# Minibinder variants against a Brevibacterium DUF1707 protein

The binder covered a surface of the Brevibacterium DUF1707 domain-containing protein made up of an exposed strand edge, hydrophobic side chains from the surrounding loops and strands, and a helical patch bearing charged residues. The 63-residue minibinder met it with two helices and a short strand between them. All structures and binding effects described here were computed, and none was measured.

Target sequence: MIVSADDQSAEPPEDPALTMRIGYLEREAAVETLRTAAGDSRITLAELDERMELVEAARFPIDLDRALEGIVTELPSARARADAEGRPSRGAAADDLGWSPETREVLHAPWAGLIRRGRWPVRPYLRCEPAGVLLELNFLEVETDLTTIDIDVAARTGTMRVVVPDSWGIDITGLKRSKIAVVTFKANEAAREGHPILRIGGSIGSGVIQALGPTGRQRRRLGM

Starting binder, the initial running best: MTIKELFKERKELVDELMEMMWDHSERSPSYDVPFFDAPKEDRDKFFEAYVKLLKVIAELEKQ

Computed backbone of the complex, before any changes:
Amino acid sequence: MIVSADDQSAEPPEDPALTMRIGYLEREAAVETLRTAAGDSRITLAELDERMELVEAARFPIDLDRALEGIVTELPSARARADAEGRPSRGAAADDLGWSPETREVLHAPWAGLIRRGRWPVRPYLRCEPAGVLLELNFLEVETDLTTIDIDVAARTGTMRVVVPDSWGIDITGLKRSKIAVVTFKANEAAREGHPILRIGGSIGSGVIQALGPTGRQRRRLGM
Amino acid sequence: MTIKELFKERKELVDELMEMMWDHSERSPSYDVPFFDAPKEDRDKFFEAYVKLLKVIAELEKQ
């Protein structure tokens, strides 16, 4: 442990950022961060290639710091020191989110995107961040007593897709968009009595929104 | 490229990327399926197509 930050001794105490080997997960997280930064134009594609070489060569958290310099708020070395000190990481209270408009469940889709489908537990307040290619919320197998599902979208160029049963409604009137945004609406605006309506607001920027009912294939697979 | 050609290329790239994501999702037992769980070869092909998409969007934004 370093007793003084400005000690000019040549032999500092052992530092987990220099001694704890990174693994597959730390390396892949750095790759995802770099690809996201390139997608957001925070780094150029040429700079992405250079920084990816640093990630490939990295063995310790301090080595990843150089790859992620200027694009993260917490560098891997700082994360490693925090972990060694027992400080909790962010996001530890995820189960408490989604029950009020001020504490939404956040779905962040990085450059590679995210699909949520199947029998998932729907919370009434969501924030959707299709930062990369696609964030899909598929409600076809969802069972819920909710009457309204309130979705706040924050996107610049990505695709937001929602897929709902025929009995559900979708309201996108609260959604802002630029002139080059693309809107595909092939679902019902009104919910059938006793079924949910999705209220979608926020912004898709120059991105895409697709509000869809089930395809013929999906209807056959799910017995709809 | 014209604006119409750019929108067409955007649509084709989005459709290609979505197909890859959906194909991967069908093989996963989880209800949350990020594409970064896909094999490295698939992620690399996906990123190459995504880079093309970013270039098309950048051109559209100049219009």

## 1. Glu26→Lys + Phe47→Gly + Ile57→Lys

Predicted affinity decreased sharply with Glu26→Lys + Phe47→Gly + Ile57→Lys. In the starting binder, Glu26 formed a salt bridge with target Arg217, Phe47 lay against target Arg35, Leu48 and Trp111, and Ile57 touched target Thr157. The variant could not be placed reliably, and the effects of reversing a charge, removing a ring and adding a charge could not be separated.

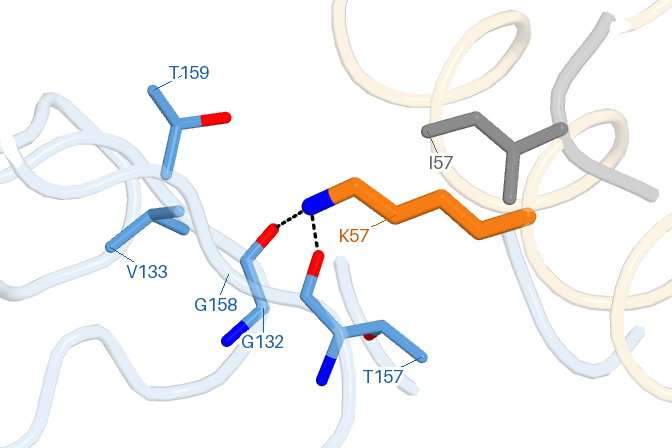
Ile57→Lys near target Val133, Thr157 and Thr159, with the old side chain gray, the new one orange and target residues blue. Only one of the repeated predictions is pictured each time, with dashes for its possible hydrogen bonds; the description keeps to bonds found in a majority of the models.

## 2. Ser25→Ala

Ser25→Ala came out ahead in the prediction and became the running best. Both residues hydrogen-bonded to target Arg117 through the backbone, so the contacts did not explain the gain. Alanine's greater helix propensity may have steadied the binder's first helix.

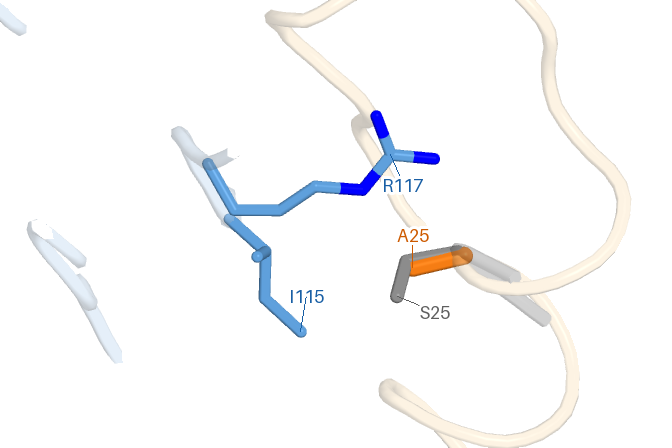
Ser25→Ala beside target Ile115 and Arg117, with the old binder overlaid on the new pose.

## 3. Phe35→His

Phe35→His left predicted binding about level and was not kept. In this binder loop, histidine preserved both the contact with target Ala112 and the backbone hydrogen bond to target Gly113, suggesting that a smaller, more polar ring could serve.

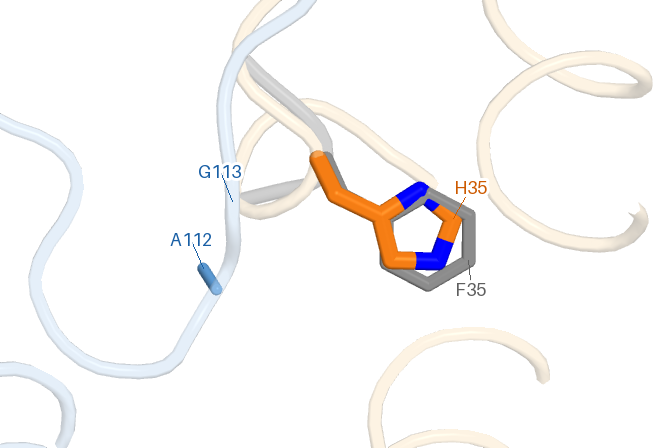
Phe35→His beside target Ala112 and Gly113, with the old binder overlaid on the new pose.

## 4. Phe47→Val

With Phe47→Val, predicted binding was far weaker. The phenylalanine, on the binder's second helix, had rested against target Trp111, and the variant had no dependable bound arrangement. Valine, though hydrophobic, was probably too short to replace the ring.

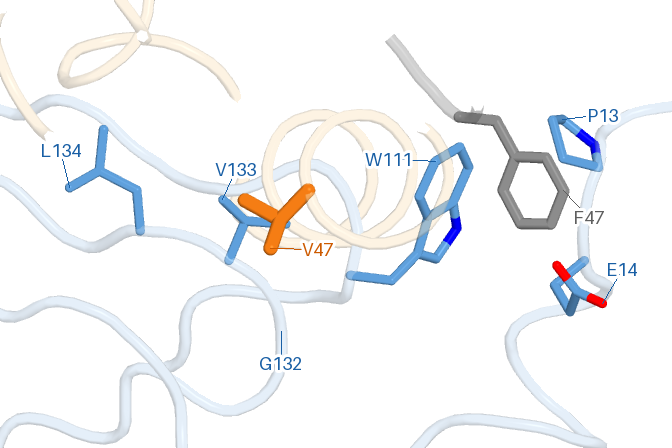
Phe47→Val overlaid on the earlier pose, with target Trp111, Val133 and Leu134.

## 5. Glu26→Gln

Glu26→Gln came out far behind in the prediction, without a trustworthy placement on the target. In the running best, this first-helix glutamate only grazed target Arg117, which hardly explained the loss. Its salt bridge to target Arg217 in the starting model suggested that the charge mattered.

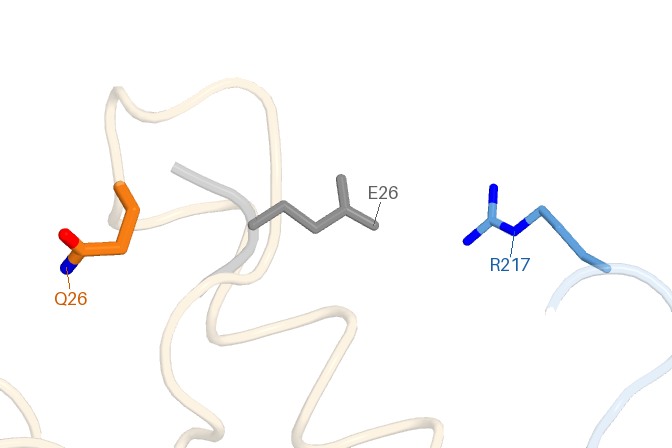
Glu26→Gln overlaid on the earlier pose, with target Arg217.

## 6. Asp32→Trp

Asp32→Trp greatly decreased predicted affinity. The aspartate, on the binder's strand, had formed a salt bridge with target Arg116, whereas tryptophan leaned on target Leu114. Binder Tyr31 also lost its contact with that arginine, while binder Arg43 gained one with target Trp111. The added packing apparently could not replace the charge pair.

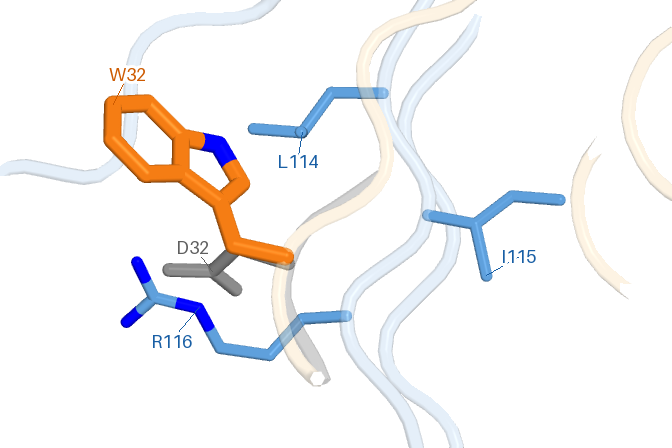
Asp32→Trp beside target Leu114 and Arg116, with the old binder overlaid on the new pose.

## 7. Leu17→Arg + Val33→Ala + Tyr50→Ala

Predicted binding was much weaker for Leu17→Arg + Val33→Ala + Tyr50→Ala, and no reliable complex emerged. Binder Leu17 and Tyr50 had both touched target Val133, the tyrosine also covering target Trp111 and Gly132. Binder Val33 had paired with the backbone of target Ile115. Adding charge and removing bulk at a hydrophobic patch plausibly hurt, though no mutation was tested alone.

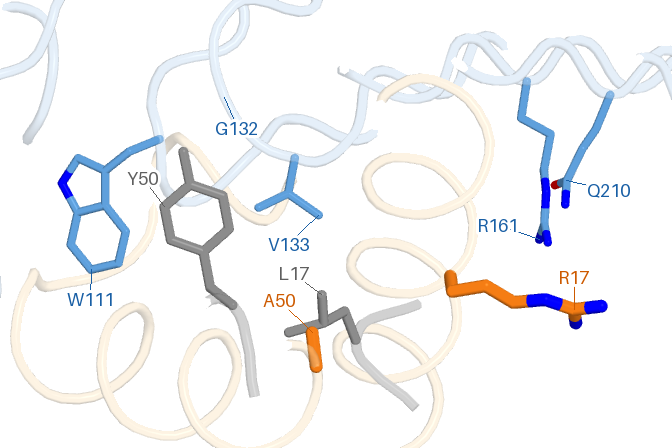
Tyr50→Ala and Leu17→Arg overlaid on the earlier pose, with target Trp111, Val133 and Arg161.

## 8. Phe47→Thr

Phe47→Thr fell behind the running best in the prediction. Threonine exchanged the ring's contact with target Trp111 for packing and a hydrogen bond with target Arg35. New contacts elsewhere, including binder Phe36 with target Tyr24, seemingly did not make up for the missing aromatic surface.

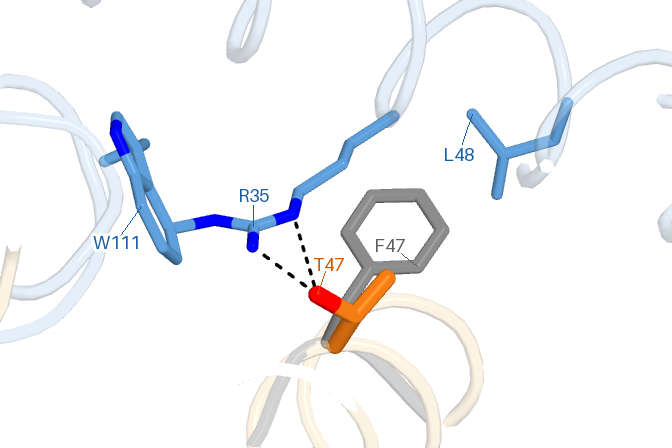
Phe47→Thr among target Arg35, Leu48 and Trp111, with the old binder overlaid on the new pose.

## 9. Phe35→Trp + Asp37→Gly + Asp44→Ile

Phe35→Trp + Asp37→Gly + Asp44→Ile brought a large decrease in predicted affinity. Tryptophan kept the contacts with target Ala112 and Gly113, and binder positions 37 and 44 had no lasting partner before or after. Binder Phe46 lost touch with target Ala112, but the contacts explained little. Greater loop flexibility or the removal of two negative charges may have contributed.

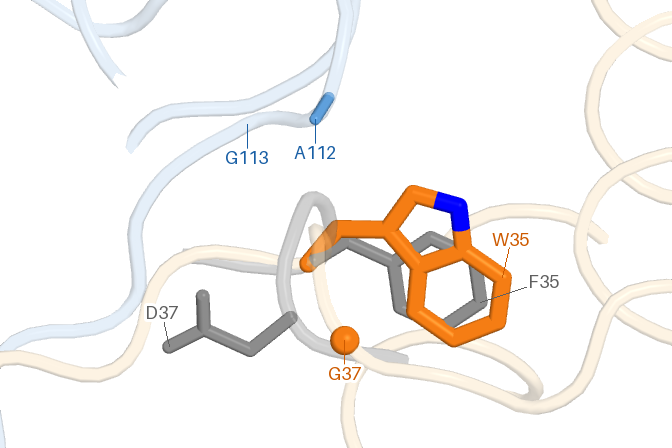
Phe35→Trp and Asp37→Gly with target Ala112 and Gly113, the old binder overlaid on the new pose.

## 10. Met21→Asn + Tyr31→Asp + Pro34→Asn

Predicted affinity increased with Met21→Asn + Tyr31→Asp + Pro34→Asn, and all three joined Ser25→Ala in the running best. On the first helix, Asn21 gave up methionine's packing against target Gly113, Leu114 and Ile115, stayed against Leu134 and hydrogen-bonded to the backbone of target Ala112. In the loop, Asp31 lost tyrosine's contacts with target Arg116, Trp120 and Pro121 but kept the backbone bond to target Arg117. Strand position 34 still touched target Leu114. The new hydrogen bond or an acid near arginines may have helped, but no single mutation could be credited.

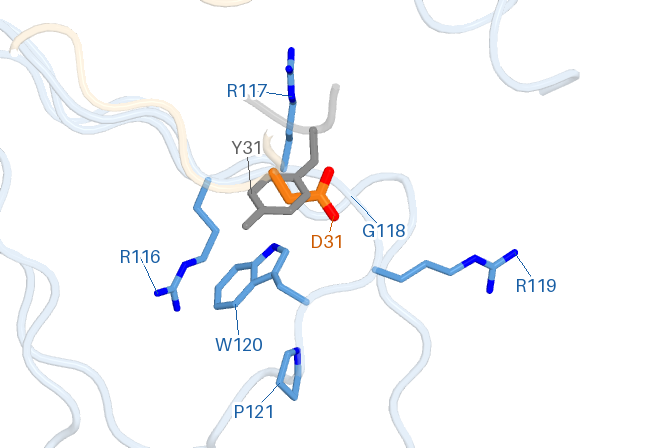
Tyr31→Asp beside target Arg116, Arg117, Trp120 and Pro121.

## 11. Phe46→Arg

Phe46→Arg weakened predicted binding. From the second helix, phenylalanine had reached target Trp111, Ala112 and Val133, of which arginine retained only Trp111. Binder Asn21 and Trp22 also lost their hydrogen bonds to the target. A charged side chain probably suited this nonpolar patch poorly.

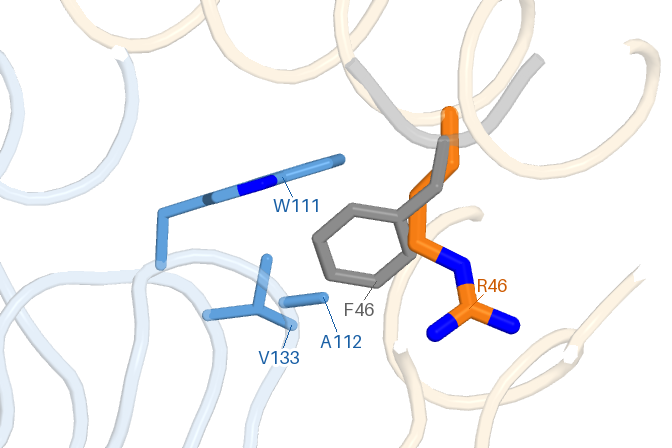
Phe46→Arg beside target Trp111, Ala112 and Val133.

## 12. Phe47→Trp

Phe47→Trp came out roughly even in the prediction, leaving the running best unchanged. Tryptophan met target Arg35, Leu48 and Trp111, as phenylalanine did in the running best, although binder Val51 lost contact with target Leu45. Together with the valine and threonine variants, this suggested a preference for a large aromatic side chain.

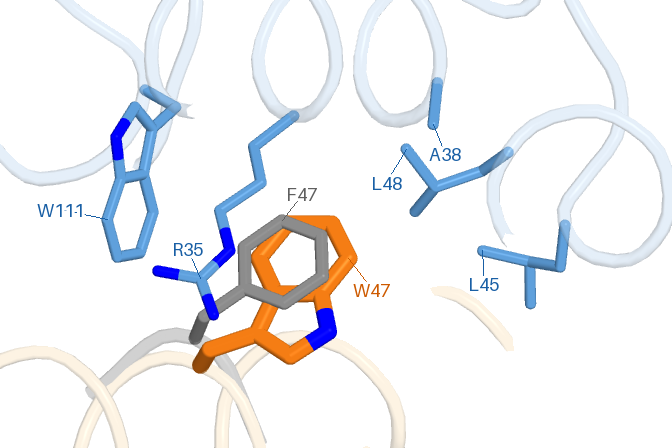
Phe47→Trp among target Arg35, Leu45, Leu48 and Trp111.

## 13. Phe35→Met

Predicted affinity decreased with Phe35→Met. The residue's backbone hydrogen bond moved from target Gly113 to Ala112, and binder Asn21 lost its own bond to that alanine. Since histidine had been tolerated, a flat ring may have held this loop in register better than a flexible chain.

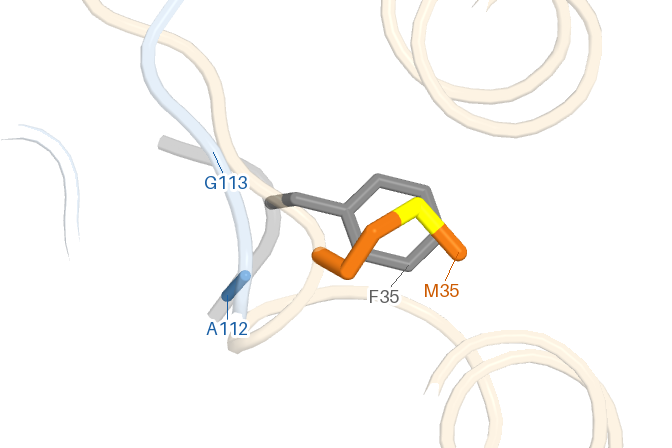
Phe35→Met beside target Ala112 and Gly113.

## 14. Phe36→Leu

Phe36→Leu gave stronger predicted binding and entered the running best. Phenylalanine in this binder loop had lain against target Glu32, whereas leucine settled against target Pro110 and Trp111. These nonpolar rings were probably better partners for a hydrophobic side chain than the acid had been.

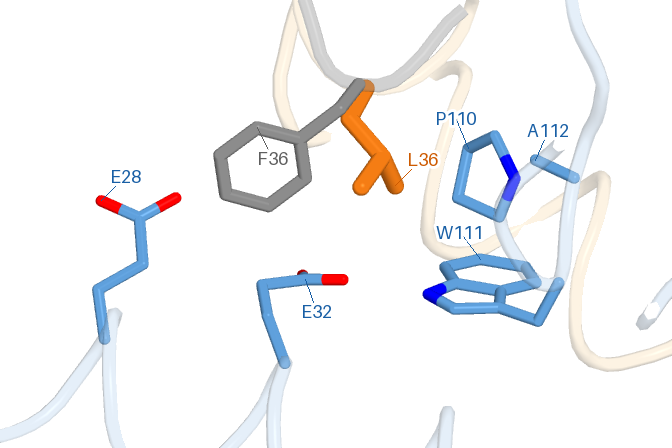
Phe36→Leu with target Glu32, Pro110 and Trp111.

## 15. Trp22→Ile

The Trp22→Ile variant came out behind in the prediction. On the first helix, tryptophan had hydrogen-bonded to target Glu136 and rested on target Arg161. Isoleucine, shorter and lacking a side-chain donor, only brushed the arginine. These losses apparently outweighed gains elsewhere, such as a hydrogen bond from binder Tyr50 to the backbone of target Ala131.

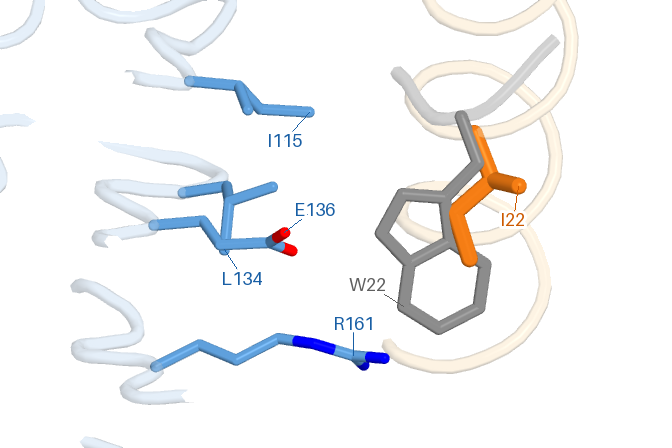
Trp22→Ile near target Leu134, Glu136 and Arg161.

## 16. Met18→Leu

Predicted binding was weaker with Met18→Leu. Methionine on the first helix had spanned target Leu134, Arg161 and Gln210, while leucine reached only Leu134. Binder Trp22 also lost its hydrogen bond to target Glu136. The longer, unbranched side chain likely fitted these strands better.

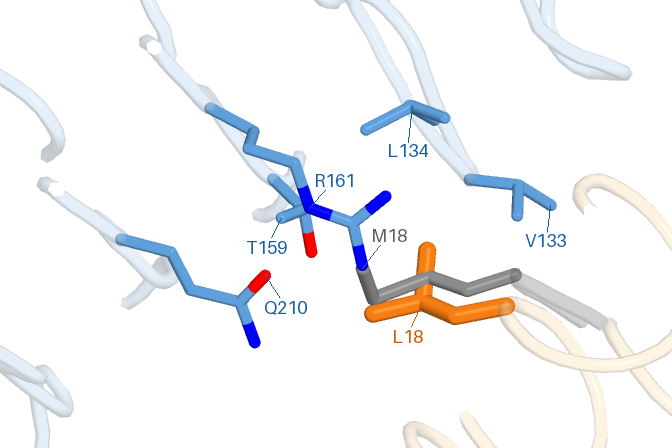
Met18→Leu near target Leu134, Arg161 and Gln210.

## The best design and what the target favored

Variant 14 was the best overall, carrying Met21→Asn + Ser25→Ala + Tyr31→Asp + Pro34→Asn + Phe36→Leu. It came out far ahead of the start in the prediction, with a confidently modelled interface.

Its sequence: MTIKELFKERKELVDELMEMNWDHAERSPSDDVNFLDAPKEDRDKFFEAYVKLLKVIAELEKQ

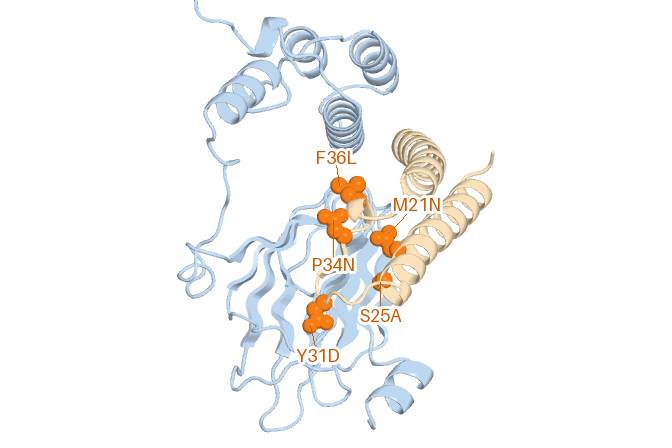
The whole complex, with the target pale blue, the binder pale orange and side chains that differ from the start as orange spheres.

The predictions favored a binder that paired its backbone with target Gly113, Ile115 and Arg117 and surrounded target Trp111 with hydrophobic side chains. On the binder, that meant phenylalanine at 46, phenylalanine or tryptophan at 47, leucine at 36 and a modest ring, phenylalanine or histidine, at 35. Binder Leu17 and Tyr50 covered target Val133, though their individual contributions were untested.

Along the binder's first helix, the predictions favored methionine's reach at 18, tryptophan's ring and donor at 22, and alanine at 25. They also favored acids at binder positions 26 and 32, facing target Arg217 and Arg116, and supported binder Asn21, Asp31 and Asn34 as a set. They argued against removing either of those two acids, shortening positions 18, 22 or 47, placing a flexible chain at 35, or putting a positive charge at 46.